The target was a homeobox-leucine zipper protein from malvids, or a portion of one: MEKKKRLTSEQLDSLESSFQEEIKLDPDRKMKLARELGLQPRQVAVWFQNRRARWKAKQLERLYDSLKLEFDAVSREKQKLQDEVS

The starting binder was a nanobody (VHH): QVQLQESGGGLVQAGGSLRLSCTASGRTDNINLMGWFRQAPGKDREFVAAISGSGRSTDNAGSVKGRFTISRDNAKNTVYLQMNSLKPEDTAVYYCAAEVPRSSGSYDYDYYWGQGTQVTVSS

Predicted starting complex, target first:
Amino acid sequence: MEKKKRLTSEQLDSLESSFQEEIKLDPDRKMKLARELGLQPRQVAVWFQNRRARWKAKQLERLYDSLKLEFDAVSREKQKLQDEVS
Amino acid sequence: QVQLQESGGGLVQAGGSLRLSCTASGRTDNINLMGWFRQAPGKDREFVAAISGSGRSTDNAGSVKGRFTISRDNAKNTVYLQMNSLKPEDTAVYYCAAEVPRSSGSYDYDYYWGQGTQVTVSS
């Protein structure tokens, strides 16, 4: 019997709310959340680990995208100034 | 719209200390995670430290564990990085970062960062 293992939106909302309060998961919080959400304690632990990792990756991605946009704008302005030498 | 302004960078001798501050302005009533990243000359950006929205829970990169402490004053919309026992390897531009819900009660986020503040640790 293979059931879909994806989290429901209610489970995700509760996990996200708990993460916003405390980003680290002690054993008591893990067991409590697992019981309340009908999840295995390991599922809760993995979710928290992945959520922290996702935040770090997203921040680095956004910083890169923002710097690239600024670099491209500065590069266009430099080209305009070089063209004015004529 | 959230703007982040870092301060507290500068030149310091190895073994010394600095305290970085980052103050958020604009739409600040719902800022979630805040933290610090850094980029050393010739290296990729790396995570330094993070603090939860409540300010009660922190995470530090292994390279700074025991030397750097992140803290937060939500009344002032300010996050701090206390950097002790500084090493030349800590020389970098330090960037403040924030995670902000796109709408009240949302778990869909925008990500903001400041312009950076230079920290230089001389040997």

The site was mostly helical. It included an acidic stretch of the target (Asp13, Glu16, Glu21, Glu22), nonpolar residues (Phe19, Ile23, Trp55, Leu60, Leu63) and basic ones (Lys24, Arg51, Arg52, Lys56). Residues are numbered sequentially along each chain, without an antibody numbering scheme. All structures and binding effects described here were computed, and none is an experimental finding. Each variant was made from the current lead, which was initially the starting nanobody.

## Variant 1: L33S/A50V/S57R

Binder Leu33, in CDR1, lay against target Phe19, Ile23 and Trp55. In CDR2, Ala50 also touched target Trp55, while Ser57 met target Glu22 and hydrogen-bonded to the backbone of Ile23 and Lys24. The L33S/A50V/S57R variant was predicted to be a far weaker binder than the starting design. It could not be placed reliably on the target. Lost nonpolar contact or crowding by the larger side chains may have been responsible.

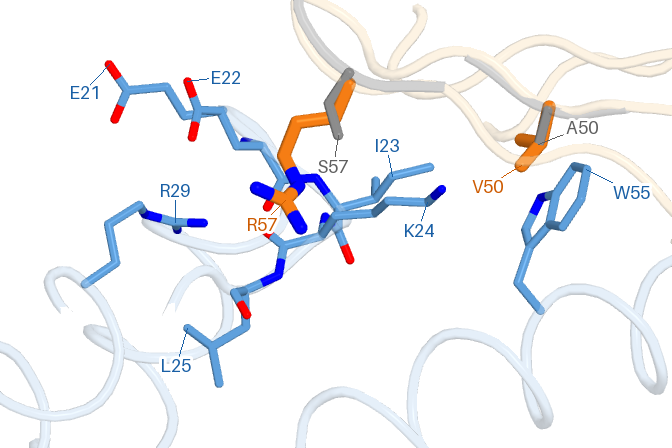
S57R and A50V overlaid on the earlier pose near target Glu22, Ile23, Lys24 and Trp55, with old side chains gray, new ones orange and target residues blue. Each close-up shows one of several predicted models, with close polar atoms joined by dashes; the text follows the consensus of the predictions, so the two can differ.

## Variant 2: N32S/E99Q/Y109F

Binder Asn32, in CDR1, touched target Gln20. In CDR3, Glu99 formed a salt bridge with target Arg51 and rested on Trp55, while Tyr109 touched target Arg51 and hydrogen-bonded to Glu16 and Gln20. N32S/E99Q/Y109F greatly weakened predicted binding, leaving no dependable bound structure. These conservative changes removed both a charge and a hydrogen-bonding hydroxyl, and either loss could have mattered.

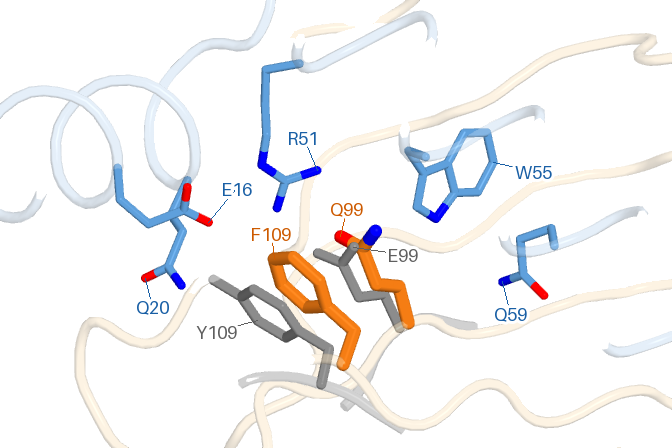
Y109F and E99Q overlaid on the earlier pose near target Glu16, Gln20, Arg51 and Trp55.

## Variant 3: D59P

Binder Asp59, in CDR2, lay against target Lys24 and formed a salt bridge with Lys56. Relative to the current lead, D59P made the modelled interaction far weaker, and the binding geometry became uncertain. Proline has neither a charge nor a backbone NH, so it probably cost the salt bridge and may also have distorted the chain.

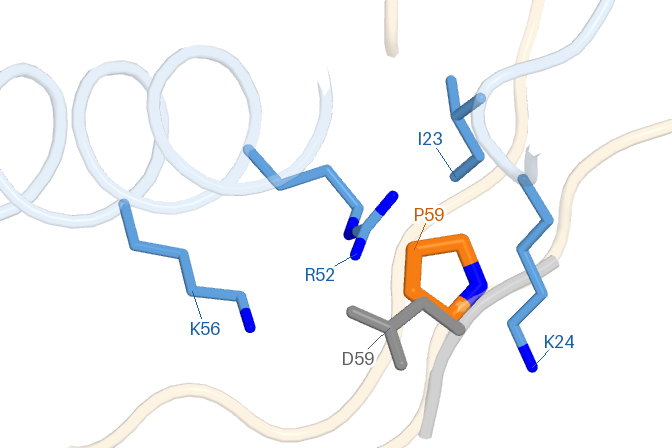
D59P overlaid on the earlier pose near target Lys24, Arg52 and Lys56.

## Variant 4: D59R

The same binder aspartate, beside target Lys24 and Lys56, was next changed to arginine. The D59R variant, set against the current lead, was predicted to be a much weaker binder. No trustworthy complex emerged, but a positive charge facing two lysines would be expected to turn attraction into repulsion.

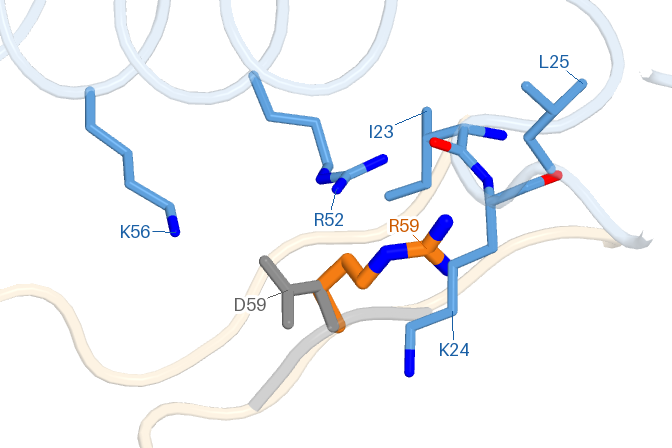
D59R overlaid on the earlier pose near target Lys24, Arg52 and Lys56.

## Variant 5: E99F

Binder Glu99 paired with target Arg51 and touched Trp55. E99F sharply weakened computed binding, and the new contacts could not be assigned. Although phenylalanine can stack against tryptophan or arginine, a bulky neutral ring apparently could not substitute for the carboxylate.

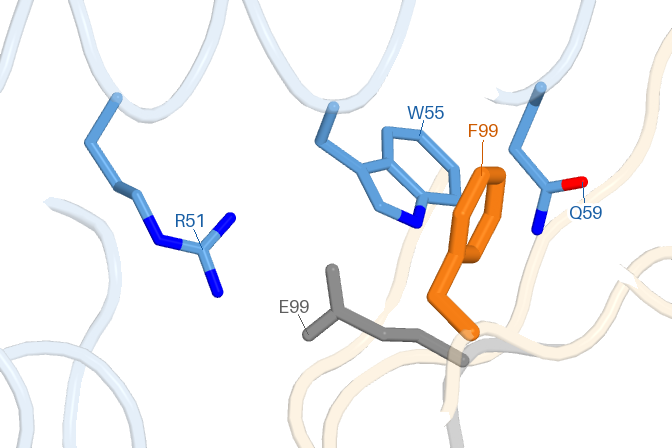
E99F overlaid on the earlier pose near target Arg51, Trp55 and Gln59.

## Variant 6: L33I

Binder Leu33 occupied the nonpolar patch formed by target Phe19, Ile23 and Trp55. Relative to the current lead, L33I made the predicted interaction stronger, and the change was carried forward. Isoleucine touched the same residues, and binder Trp113 gained a contact with target Arg62. Branching closer to the backbone may have improved the fit, although the unchanged partners leave the cause unclear.

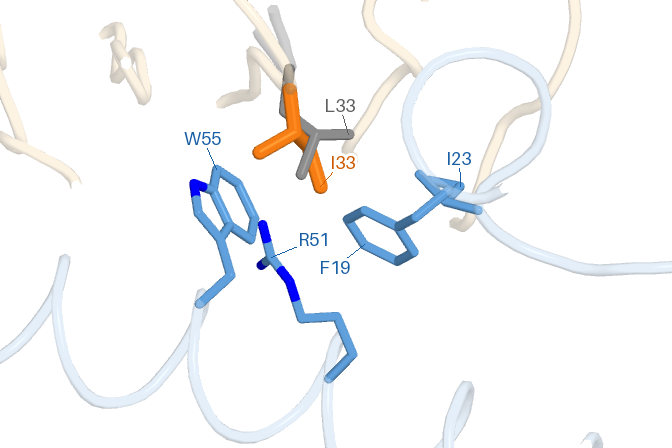
L33I beside target Phe19, Ile23 and Trp55.

## Variant 7: Y107D

In the new lead, CDR3 residue Tyr107 lay against target Asp13 and Glu16 and hydrogen-bonded to the former. The Y107D variant was predicted to be a far weaker binder than that lead. Its placement was unreliable, plausibly because the added carboxylate repelled the two acidic residues.

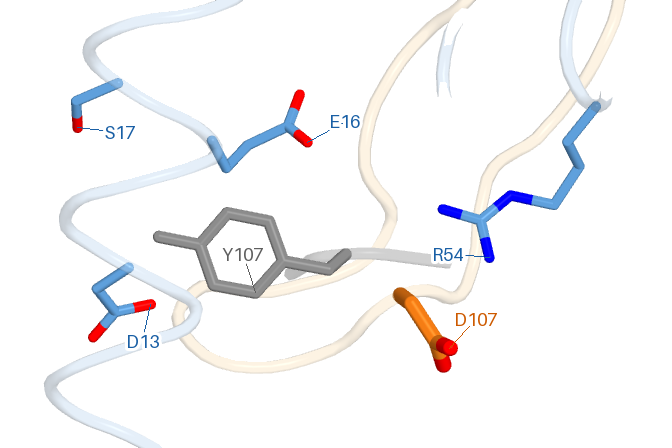
Y107D near target Asp13 and Glu16.

## Variant 8: Y107N

Binder Tyr107, facing target Asp13 and Glu16, was then changed to a neutral amide. Y107N had essentially no effect on predicted binding and was not retained. Asparagine kept the hydrogen bond to target Asp13 and the contact with Glu16, while binder Tyr111 lost touch with target Arg62. The ring thus seemed dispensable. Since asparagine and aspartate are similar in size, charge was the likely problem with Y107D.

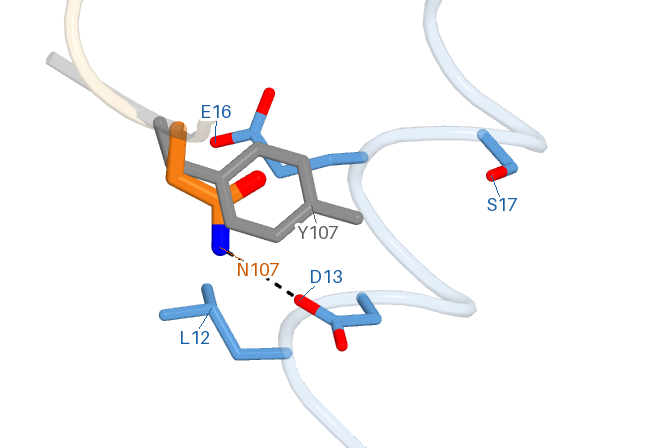
Y107N near target Leu12, Asp13 and Glu16.

## Variant 9: R56K

Binder Arg56, in CDR2, formed a salt bridge with target Glu21. Relative to the current lead, R56K made the modelled interaction neither clearly stronger nor weaker, so arginine stayed. Lysine preserved the bridge and lay against the same glutamate, and binder Ser52 gained contact with target Ile23. Either positive side chain appeared to serve.

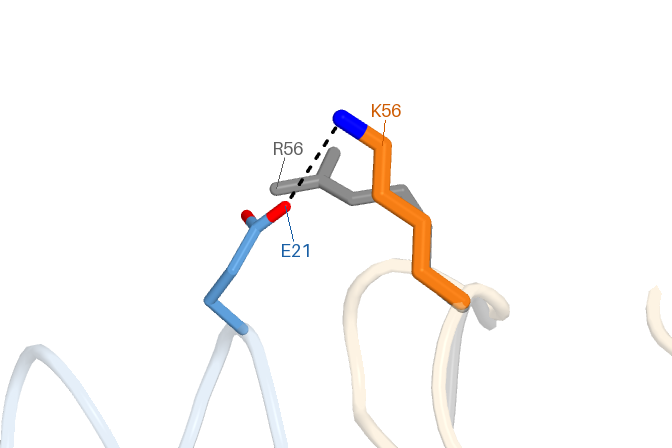
R56K beside target Glu21.

## Variant 10: I33P/A97G/Y109A

Binder Ile33 contacted target Phe19, Ile23 and Trp55. In CDR3, Ala97 touched target Gln59, and Tyr109 hydrogen-bonded to target Glu16 and Arg51. I33P/A97G/Y109A greatly weakened predicted binding and yielded no credible bound arrangement. The tyrosine's hydrogen bonds were no longer possible, and proline and glycine may have altered the loops, but these effects could not be separated.

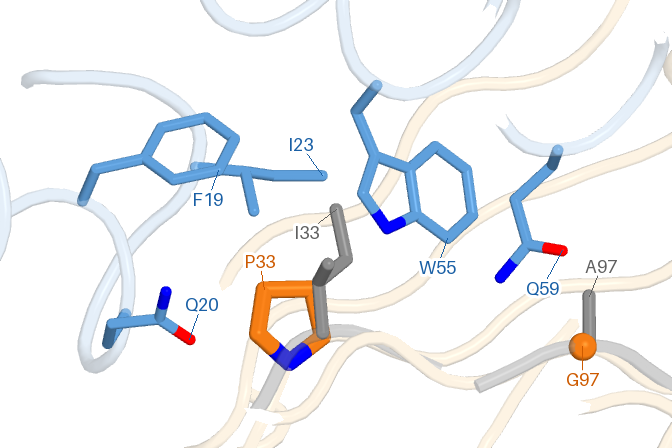
I33P and A97G near target Phe19, Ile23, Trp55 and Gln59.

## Variant 11: D59T/Y107F/Y111P

In the current lead, binder Asp59 formed salt bridges with target Lys24, Arg52 and Lys56. Binder Tyr107 met target Asp13 and Glu16, and Tyr111, also in CDR3, lay across target Trp55, Lys58, Gln59 and Arg62. The D59T/Y107F/Y111P variant was computed to be a far weaker binder than the lead, with no well-defined orientation. Losing either the aspartate's charge or the broad surface of Tyr111 could explain this.

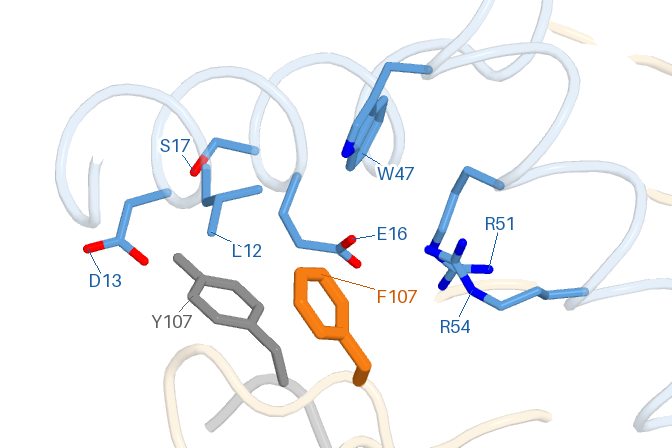
Y107F near target Asp13, Glu16 and Arg51.

## Variant 12: D59Q

Binder Asp59, among target Lys24, Arg52 and Lys56, was changed to glutamine. D59Q severely weakened predicted binding, leaving the contacts unresolved. Glutamine can form hydrogen bonds but is neutral and longer than aspartate. Together with the earlier replacements, it suggested that this basic cluster needed a negative partner.

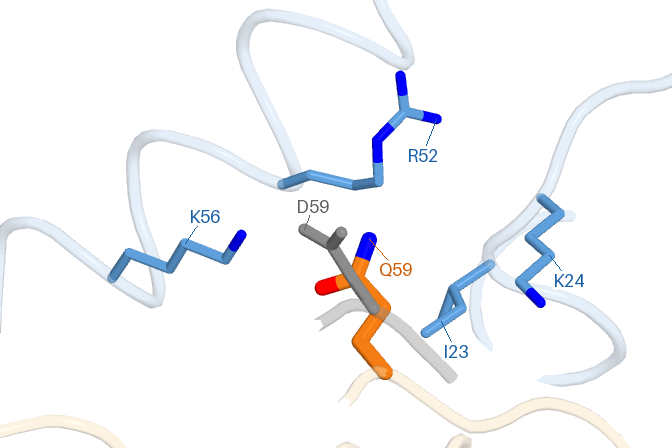
D59Q near target Lys24, Arg52 and Lys56.

## Variant 13: I51L/R56Y/Y111W

In CDR2, Ile51 only grazed target Ile23, and Arg56 paired with target Glu21. Binder Tyr111 covered the target helix between Trp55 and Arg62. Relative to the current lead, I51L/R56Y/Y111W made the predicted interaction far weaker, and no reliable complex was obtained. The missing positive charge and the larger indole ring were both plausible causes, though neither was tested alone.

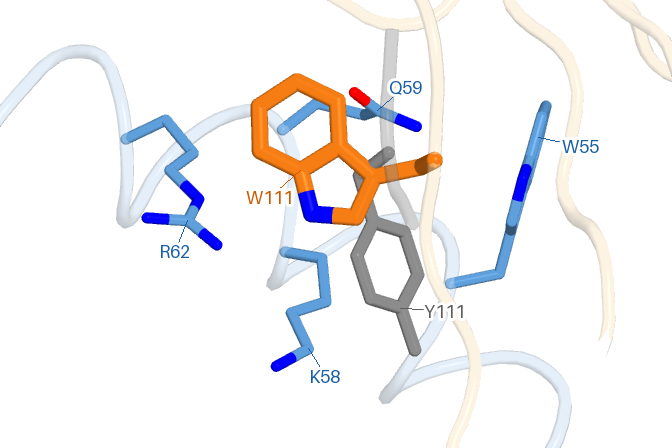
Y111W near target Trp55, Lys58, Gln59 and Arg62.

## Variant 14: N30G/P101R/Y107R

Binder Asn30 (CDR1) and Pro101 (CDR3) made no consistent contact with the target, whereas Tyr107 met target Asp13 and Glu16. The N30G/P101R/Y107R variant, set against the current lead, was predicted to be a far stronger binder, and all three changes were carried forward.

Binder Arg107 formed a salt bridge with target Asp13 and lay along Leu12 and Glu16. Binder Arg101 only brushed target Gln20, and Gly30 had no steady partner. In the framework, Trp113 exchanged contact with target Arg62 for Leu60, and Phe37 lost contact with target Gln59. A positive charge facing the acidic patch was a reasonable explanation for the gain, but the other two changes may have contributed.

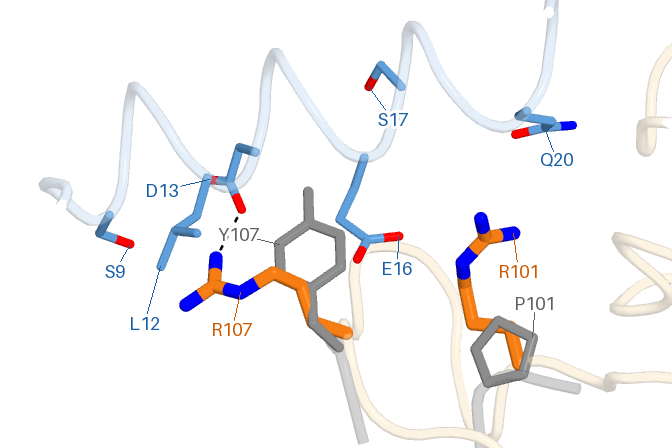
Y107R and P101R near target Leu12, Asp13, Glu16 and Gln20.

## Variant 15: S54L/E99R/R107Y

Binder Ser54, in CDR2, hydrogen-bonded to the target backbone at Gln20 and Glu21. Binder Glu99 and Arg107 paired with target Arg51 and Asp13, respectively. S54L/E99R/R107Y greatly weakened modelled binding, and the nanobody's position became uncertain. The changes removed a hydroxyl and two salt-bridge partners, and the new Arg99 may have repelled target Arg51.

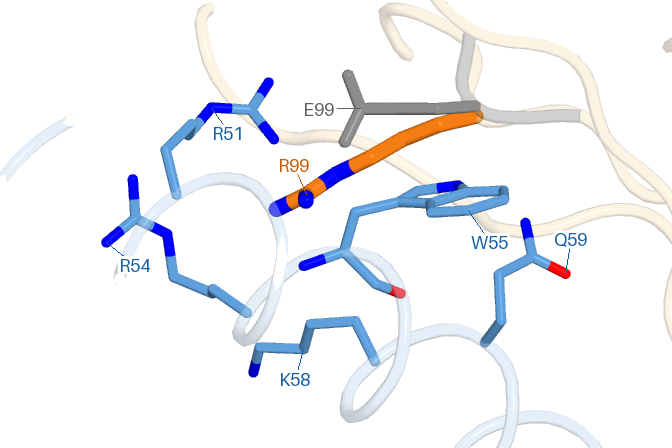
E99R overlaid on the earlier pose near target Arg51, Trp55 and Lys58.

## Variant 16: Y111N

Binder Tyr111 rested on target Trp55, Lys58, Gln59 and Arg62. Relative to the current lead, Y111N made the predicted interaction weaker. Asparagine hydrogen-bonded to target Gln59 and, through its backbone, to Arg62, but no longer reached Trp55 or Lys58.

Elsewhere, binder Phe47 lost contact with target Trp55, and binder Ala98 and Trp113 lost hydrogen bonds to target Gln59. Binder Asn32, Phe37 and Arg45 gained contacts, but these apparently did not make up for the loss of the broad aromatic surface.

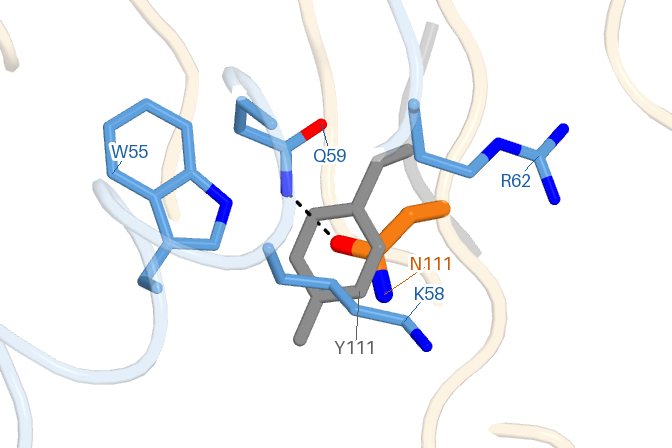
Y111N near target Trp55, Lys58, Gln59 and Arg62.

## Variant 17: G53E/R56K/R101Y

Binder Gly53, in CDR2, shared a backbone hydrogen bond with target Gln20, which binder Arg101 lightly touched. Binder Arg56 paired with target Glu21 and Glu22, close to the like-charged Arg29. The G53E/R56K/R101Y variant was predicted to be a weaker binder than the current lead.

Binder Glu53 kept the backbone bond, Tyr101 hydrogen-bonded to target Gln20, and both lay against that residue. Binder Phe37 and Tyr109 also gained contacts, but binder Lys56 bridged only to target Glu21. The contacts did not readily explain the decline, particularly as R56K alone had been neutral in the earlier lead.

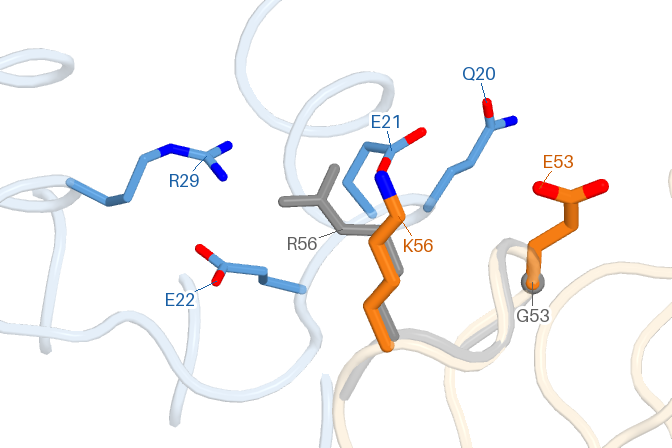
R56K and G53E near target Gln20, Glu21, Glu22 and Arg29.

## The final design

The best design was variant 14, which carried N30G/L33I/P101R/Y107R and was predicted to bind far more strongly than the starting nanobody.

Its sequence was: QVQLQESGGGLVQAGGSLRLSCTASGRTDGINIMGWFRQAPGKDREFVAAISGSGRSTDNAGSVKGRFTISRDNAKNTVYLQMNSLKPEDTAVYYCAAEVRRSSGSRDYDYYWGQGTQVTVSS

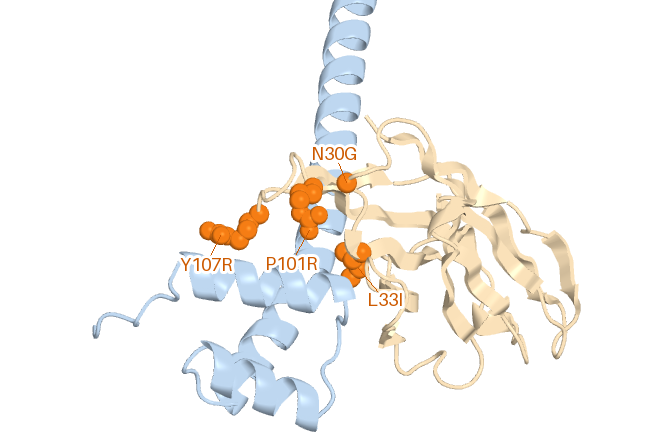
The final complex, with the target pale blue, the binder pale orange and side chains that differ from the start shown as orange spheres.

## What the target favored

The predictions favored a nonpolar center surrounded by matched charges. At the center, binder Ile33 met target Phe19, Ile23 and Trp55, with isoleucine preferred to leucine. Binder Tyr111 covered the helix beside it, where a small amide served less well. Framework residues Phe37, Phe47 and Trp113 extended this surface, although they were never varied.

Around the center, the predictions favored acidic binder residues opposite basic ones: Asp59 facing target Lys24, Arg52 and Lys56, and Glu99 facing target Arg51. Opposite target Glu21, binder position 56 accepted arginine or lysine. Opposite target Asp13 and Glu16, position 107 tolerated neutral hydrogen-bond donors and held arginine in the best design. Binder Ser54, Ser57 and Tyr109 supplied hydrogen bonds that seemed worth preserving, although each was changed only in combination.

The changes most clearly disfavored were replacing the acid at binder position 59 or 99 and placing one at 107. Every variant that introduced a proline at the interface was also predicted to bind far more weakly, though each gave up useful side-chain contacts as well.